The starting design is a nanobody directed at a STAS domain-containing protein from Burkholderiales. It sits over the target's N-terminal segment and the neighbouring surface, using all three CDR loops and part of its framework.

Target sequence: MLLLPAVITHAEVPHVLSLFKQTLDKAAAAGNVDAAMLTVDGSALQRFDSSALAVLLECQRMARAKGRAFAVQSLPQRLTELARLYGVDGLLQSA

Starting nanobody: EVQLVESGGGVVQPGGSLRLSCVASRIISSDDTMAWYRQTPGNQRDWLATIWNPDYTDYADSVKGRFTVSRDNAKNTVYLQMNSLRPEDTALYYCRDFEYNYWGQGTLVTVSS

Modelled complex:
């Protein structure tokens, strides 16, 4: 599971993707067959723009490239609303 | 199964300090993500602080500059140093392990005159 940092704007995108890559690599190294789903938790996320959506979509692509399902949980309501505005809310399925 | 035990809570005057400890039943390494939350009655658990690999830390605006998260891998322990405590910091404080997505049972902090 990856906990999102408190701030995700354009400047934080590379850092968040690096954190997610580390999460993927750790899951692969553990050989955990029961961890078919990678979950991203947004309970720490406090400040963001549309870059947060771009990050979540890229995390989903990275997980699928490794044969893993992807889910999100505890996203701020404002981010869920932003996803609806951009027509990508169907891609942010709850865990 | 993983167990997390928080300790170090108590009653303290405004402006005081406390250090909370979270001891894990598993080995905690520098590449594990651990976080602190707090909860007041009738409310959701609020995120406070996170420590990531390689000891990158992040804080909620409400506690930044006052609280510090750290870890001691030799003791399987994560700490929350709380300084300049205020009455609004009164809550049940939880540790969370993101490797296994476990919560501790909490330690109570009361800040009162």
């Amino acid at each position: 599971m990856l906990l999102l940092p408190a701030v995700i704007t354009h400047a934080e995108v590379p850092h968040v993707l690096s954190l997610f890559k580390q999460t993927l690599d750790k899951a692969a190294a553990a050989g955990n067959v029961d961890a078919a789903m990678l979950t991203v938790d947004g309970s720490a996320l406090q400040r963001f723009d549309s870059s947060a959506l771009a990050v979540l979509l890229e995390c989903q692509r990275m997980a699928r490239a490794k044969g893993r399902a992807f889910a999100v949980q505890s996203l701020p309501q404002r981010l869920t609303e932003l996803a609806r505005l951009y027509g990508v809310d169907g891609l942010l399925q709850s865990a | 199964e993983v167990q997390l035990v928080e300790s170090g809570g108590g009653v303290v005057q405004p402006g005081g300090s406390l250090r909370l400890s979270c001891v894990a039943s598993r080995i905690i390494s520098s590449d594990d993500t651990m976080a602190w939350y707090r909860q007041t009655p009738g409310n959701q658990r609020d995120w406070l602080a996170t420590i990531w690999n390689p000891d990158y830390t992040d804080y909620a605006d409400s506690v930044k500059g006052r609280f510090t998260v750290s870890r001691d891998n030799a003791k399987n322990t994560v700490y929350l140093q709380m300084n300049s405590l205020r009455p609004e910091d009164t809550a049940l404080y939880y540790c969370r392990d993101f490797e296994y997505n476990y919560w501790g049972q909490g330690t109570l902090v009361t800040v009162s005159s």

Numbering runs sequentially along each chain and follows no antibody scheme. Residues belong to the nanobody unless marked as the target's.

In CDR1, D31 and D32 meet target K26, as does E99 in CDR3. CDR2 lies against target L3, P5 and A6 and reaches a helix at target H15 and L19. CDR3 covers target M1, L3 and D41, while framework residues Y37 and W47 touch the loop carrying target S43, A44 and Q46. All structures and effects on binding here are a prediction model's plausible guesses, and none has been measured.

Each trial edits the baseline, meaning the best design so far.

## Trial 1: E99I

Q: E99 in CDR3 forms a salt bridge with target K26. What happens when E99I makes it hydrophobic?

A: The variant outperforms the starting design in silico and becomes the baseline. I99 makes no consistent target contact here, so new contacts do not explain the gain. With D32 already pairing with that lysine, another acid may cost more than it contributes.

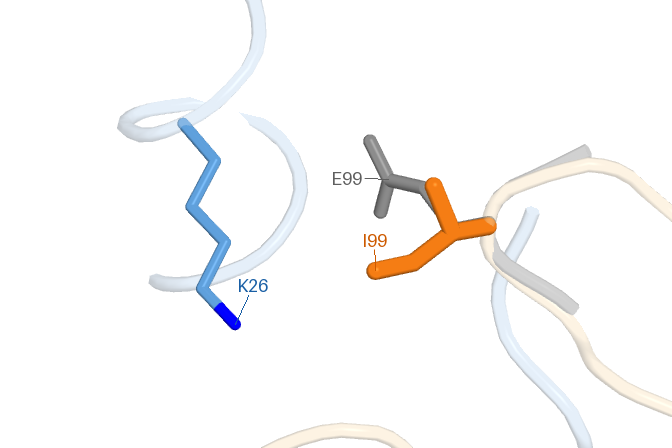
E99I beside target K26, with the old side chain in gray, the new one in orange and the target in blue. The close-ups each come from a single predicted structure, whose polar contacts are dashed; only those that persist from model to model count as bonds in the text.

## Trial 2: W52K

Q: W52 in CDR2 rests against target L3, P5 and L19. How does W52K, a flexible positive side chain, fare?

A: It underperforms the baseline by a wide margin in silico, and W52 stays. The nanobody can no longer be placed reliably on the target. Lysine probably suits this nonpolar patch poorly, offering a charge where there was a broad ring.

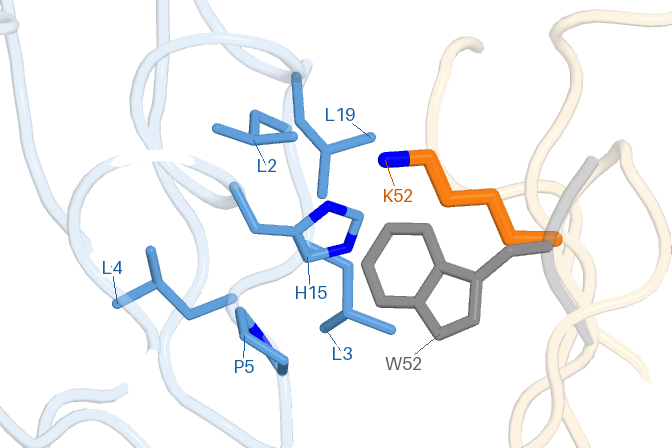
W52K laid onto the baseline pose, near target L3, P5, H15 and L19.

## Trial 3: T50S

Q: T50 in CDR2 leans on target L3. What does removing its methyl group with T50S do?

A: The two designs are about level in silico, so T50 is retained. S50 only grazes target L3, but T33 now touches that leucine and F98 touches target D41. These contacts may offset the missing methyl.

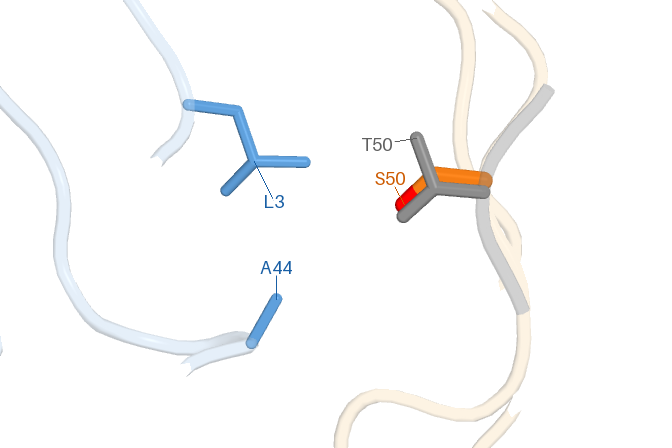
T50S with target L3 and A44.

## Trial 4: D58S

Q: D58 in CDR2 hydrogen-bonds to the backbone of target A6. What follows from D58S, which is smaller but still polar?

A: In silico, the variant underperforms heavily and is dropped. S58 hardly reaches target A6, and W47 loses its contact with that residue too. Serine seems too short to maintain a bond that may also position the nearby framework.

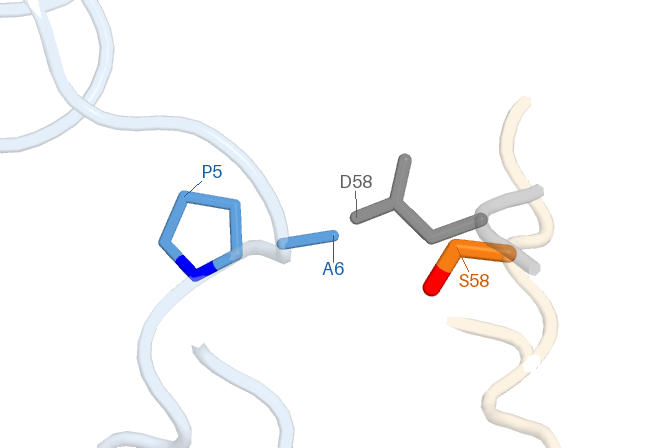
D58S with target P5 and A6.

## Trial 5: W52Y

Q: W52 covers target L3, P5 and L19. How does a different aromatic side chain, W52Y, compare?

A: Tyrosine outperforms tryptophan in silico, and the baseline now carries E99I and W52Y. Y52 stays against target L19 and adds a hydrogen bond to the backbone of target L3, although W47 loses touch with target Q46. The likely advantage is a ring that covers nonpolar surface while its hydroxyl satisfies an exposed backbone group.

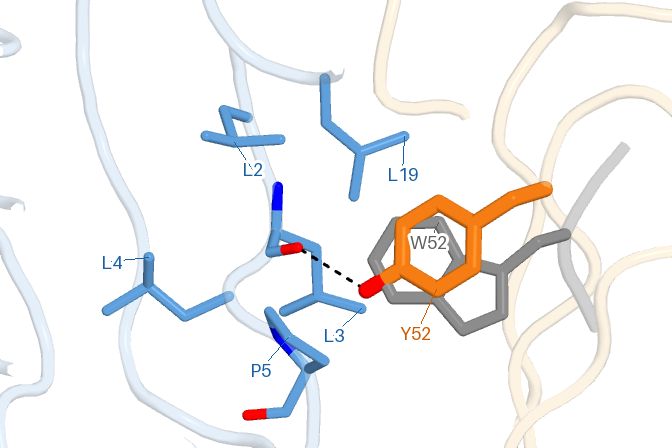
W52Y among target L2, L3, L4, P5 and L19.

## Trial 6: D58A

Q: D58 still bonds to the backbone of target A6. What if D58A leaves only a methyl group?

A: The edit underperforms by a long way in silico and is not kept. A58 has no lasting contact with the target, though W47 regains target Q46. As with serine, losing the backbone hydrogen bond is the probable cost.

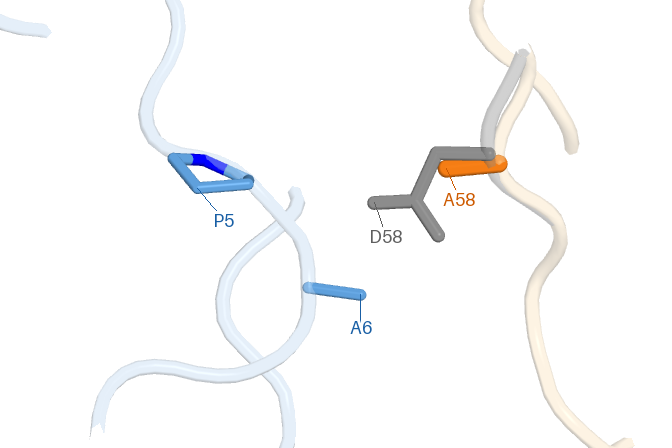
D58A beside target P5 and A6.

## Trial 7: N101F

Q: N101 in CDR3 lies against target M1. What comes of offering that methionine an aromatic neighbour with N101F?

A: The result strongly underperforms the baseline in silico, so N101 remains. F101 still touches target M1, and F98 gains a contact with target D41. The contacts do not account for this drop.

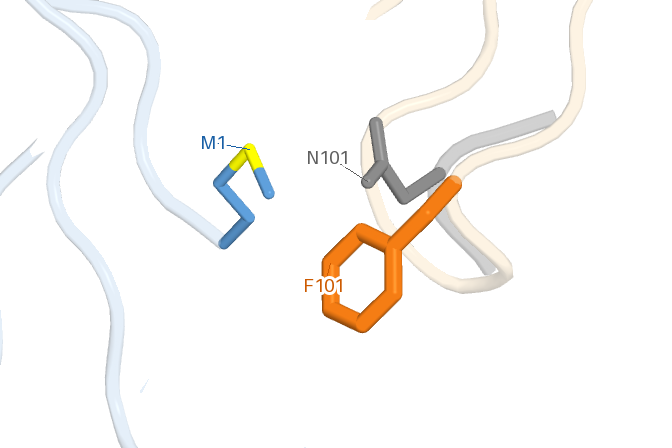
N101F next to target M1.

## Trial 8: Y100I

Q: Y100 in CDR3 only brushes target N32. What is the effect of Y100I?

A: It roughly matches the baseline in silico and is not carried forward. I100 makes no persistent target contact, while F98 picks up target D41. This position appears to contribute little to the interface with either side chain.

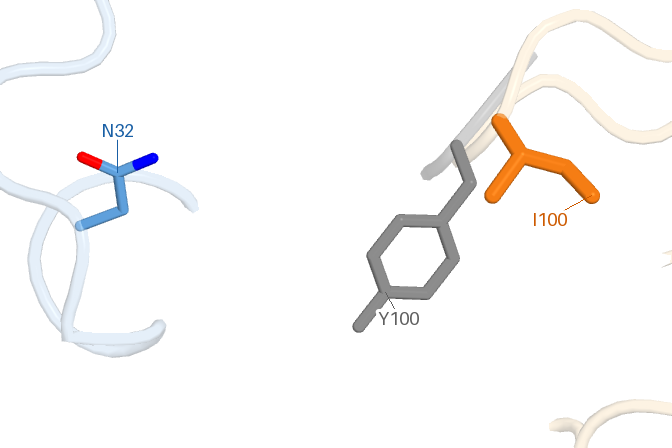
Y100I with target N32.

## Trial 9: Y52R

Q: Y52 bonds to the backbone of target L3 and rests on target L19. How does Y52R, another hydrogen-bond donor, perform?

A: Arginine underperforms tyrosine severely in silico, leaving the baseline unchanged. No dependable binding arrangement emerges. Taken with the lysine result, this suggests that the patch disfavours positive charge and that hydrogen-bonding ability cannot replace an aromatic ring.

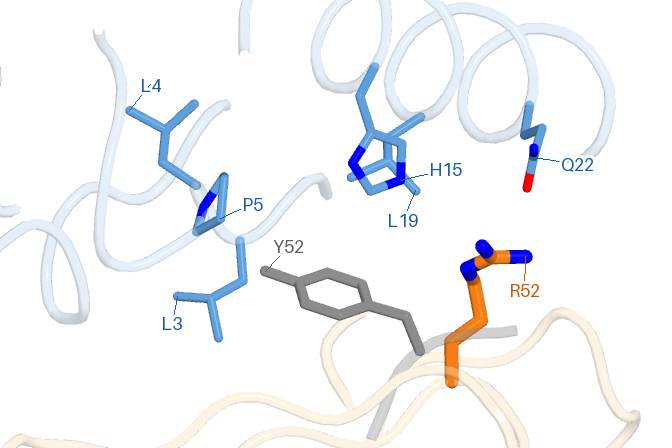
Y52R laid onto the baseline pose, near target L3, P5, H15, L19 and Q22.

## Trial 10: D32N

Q: D32 in CDR1 forms a salt bridge with target K26. What happens when D32N keeps the shape but removes the charge?

A: The variant greatly underperforms in silico, and D32 stays. The nanobody shifts, N32 finds no stable partner, and D31 loses both its backbone hydrogen bond and its salt bridge to target K26. The charge at position 32 probably helps hold this whole stretch of CDR1 against the lysine.

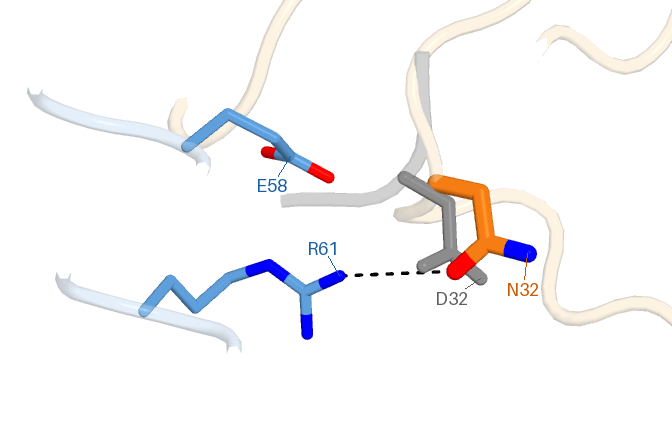
D32N with the old binder laid onto the new pose, showing target E58 and R61.

## Trial 11: R96P

Q: R96 in CDR3 pairs with target D41, on a strand. What does R96P bring?

A: It underperforms the baseline in silico and is set aside. The nanobody adopts a different pose, with P96 against target L3 and the salt bridge gone. Losing that charge pair is a likely cause, though proline's restriction of the backbone may also matter.

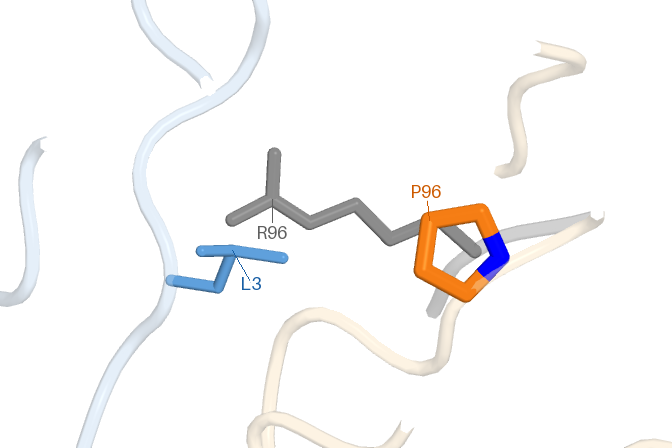
R96P and target L3, with the old binder laid onto the new pose.

## Trial 12: I99D

Q: In the current baseline, I99 lies against target K26. How does I99D, placing a short acid by that lysine, turn out?

A: By a large margin, it underperforms in silico, so I99 is kept. The prediction settles on no trustworthy pose. Both acids tried here trail isoleucine, perhaps because they crowd negative charge near D31 and D32, whereas isoleucine can rest along the lysine's hydrocarbon stem.

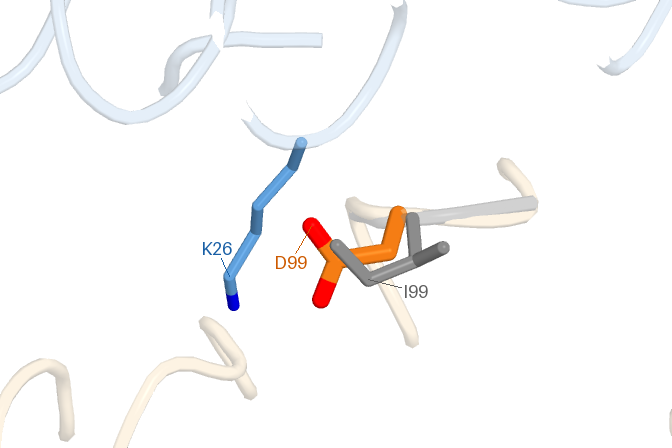
I99D laid onto the baseline pose, beside target K26.

## Trial 13: R96I

Q: R96 makes its salt bridge with target D41. What if R96I substitutes a branched hydrophobic side chain?

A: This design underperforms sharply in silico and is discarded. The pose shifts, and I96 makes only glancing contact with target L3. D31 loses its salt bridge to target K26, while the F98 backbone bond and N101 contact to target M1 both disappear. Since both replacements move the nanobody, R96 plausibly helps set its orientation.

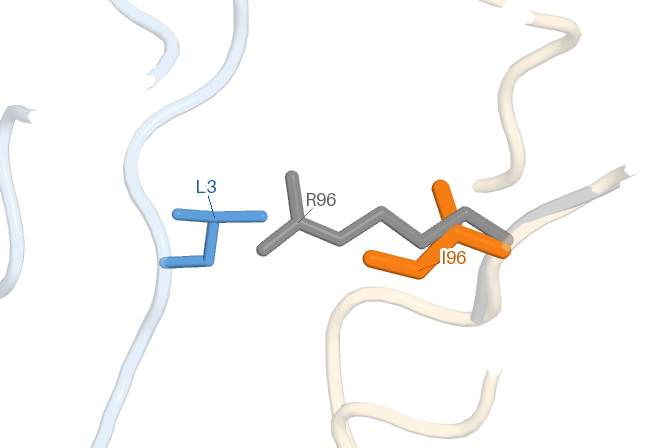
R96I and target L3, with the old binder laid onto the new pose.

## Trial 14: Y56A

Q: Y56 in CDR2 sits against target H15. What results from trimming it with Y56A?

A: The trimmed variant substantially underperforms in silico, and Y56 is retained. A56 keeps no regular contact with the target. The ring likely supplies useful packing against the helix, across a gap that alanine cannot span.

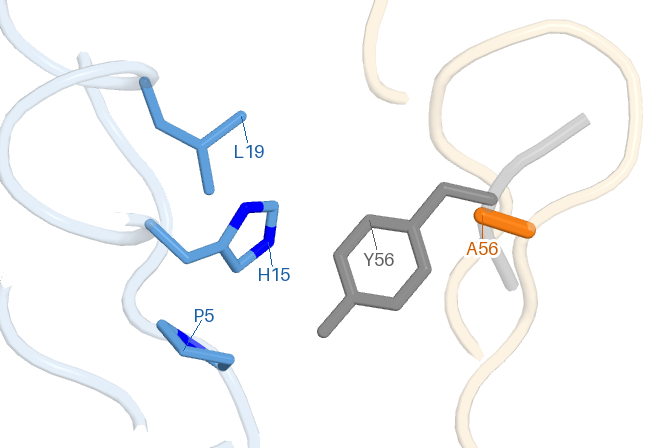
Y56A with target P5, H15 and L19.

## Trial 15: T50E

Q: T50 touches target L3. How does the longer, acidic side chain of T50E do?

A: In silico it underperforms the baseline by far, so threonine stays. The nanobody's placement becomes uncertain. A carboxylate beside a leucine would probably have to shed water without gaining a compensating partner.

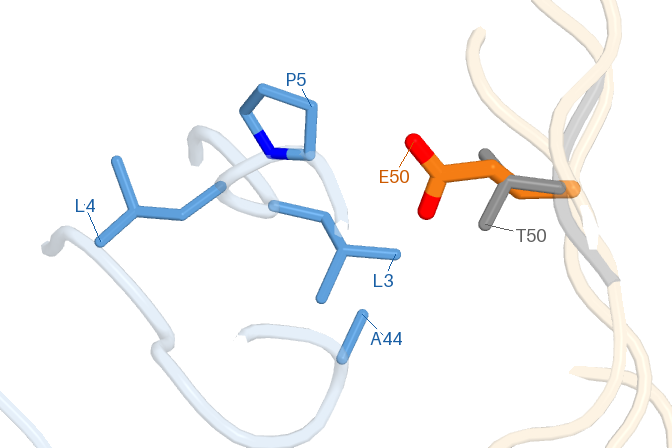
T50E laid onto the baseline pose, near target L3, L4, P5 and A44.

## Trial 16: F98M

Q: F98 in CDR3 nestles against target M1 and L3, and shares a backbone-to-backbone hydrogen bond with target M1. What does F98M change?

A: Performance in silico is essentially unchanged, and the baseline keeps F98. M98 touches both target residues, although the backbone bond is absent, as is the one from D31 to target K26. A flexible hydrophobic side chain seems able to stand in for the ring.

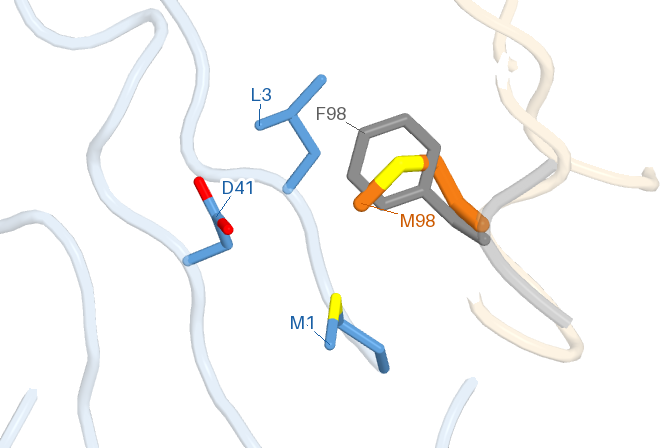
F98M with target M1, L3 and D41.

## Trial 17: T50L

Q: T50 contacts the nonpolar side chain of target L3. What happens when T50L sets one leucine against another?

A: Leucine heavily underperforms threonine in silico and is not adopted. No convincing pose is found. With serine tolerated and both glutamate and leucine disfavoured, limited room is the simplest inference.

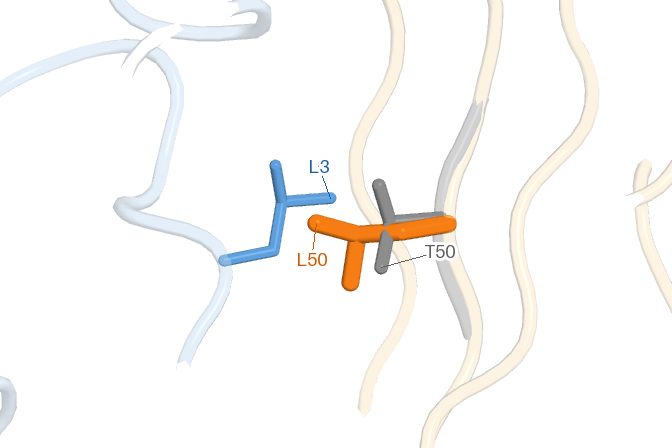
T50L laid onto the baseline pose, beside target L3.

## Trial 18: Y52E

Q: Y52 engages the backbone of target L3 and lies against target L19. What does a negative charge, Y52E, do here?

A: The variant underperforms markedly in silico, by a wide gap, and Y52 stays. E52 scarcely meets target L19, both D31 and D32 lose their salt bridges to target K26, and Y56 leaves target H15. F98 gains target D41. Charges of either sign fare poorly here, suggesting that an aromatic ring helps seat the surrounding loops.

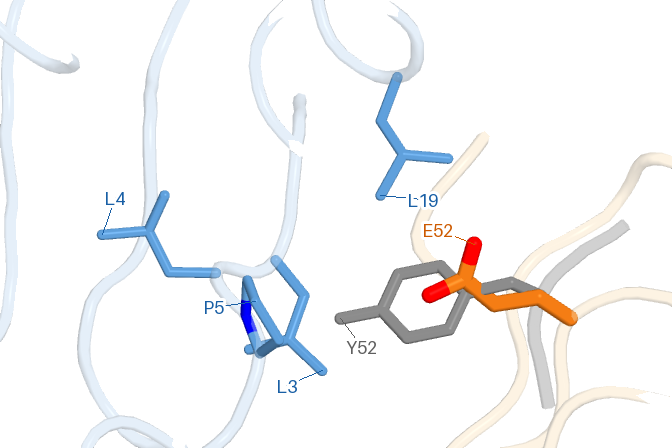
Y52E among target L3, L4, P5 and L19.

## The resulting design

The best design overall carries E99I and W52Y. It far outperforms the starting nanobody in silico, and its interface is predicted with confidence.

Final sequence: EVQLVESGGGVVQPGGSLRLSCVASRIISSDDTMAWYRQTPGNQRDWLATIYNPDYTDYADSVKGRFTVSRDNAKNTVYLQMNSLRPEDTALYYCRDFIYNYWGQGTLVTVSS

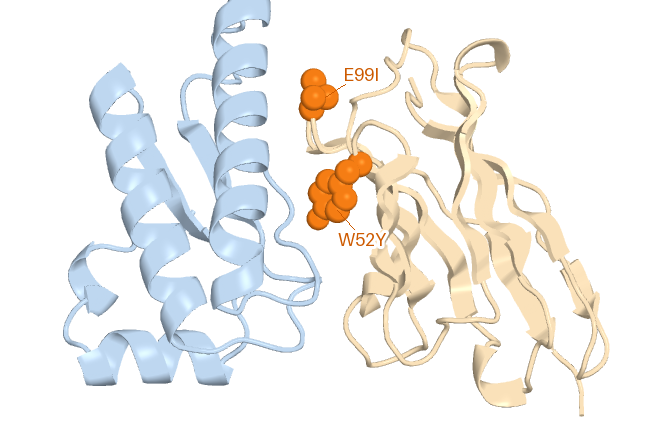
The whole final complex, with the target in pale blue, the nanobody in pale orange and the side chains changed by W52Y and E99I as orange spheres.

## What this target wants from a binder

The predictions favour an uncharged aromatic at position 52, against target L3 and L19. Tyrosine, which also bonds to the target backbone, does best among the residues tried. Nearby, they favour a small side chain at 50, either threonine or serine, and the Y56 ring against target H15. Position 98 can cover target M1 and L3 with either phenylalanine or methionine.

Around this packing, the modelled interface relies on polar anchors: D32, accompanied by D31, at target K26, D58 at the backbone of target A6, and R96 at target D41. Isoleucine is preferred to an acid at 99, and asparagine to phenylalanine at 101, while position 100 accepts tyrosine or isoleucine. Y37 and W47 supply framework contacts, but no trial tests them.

For predicted binding, the things to avoid are charge at 52, larger side chains at 50, acids at 99, phenylalanine at 101, and edits that remove the ring at 56 or the polar anchors at 32, 58 and 96.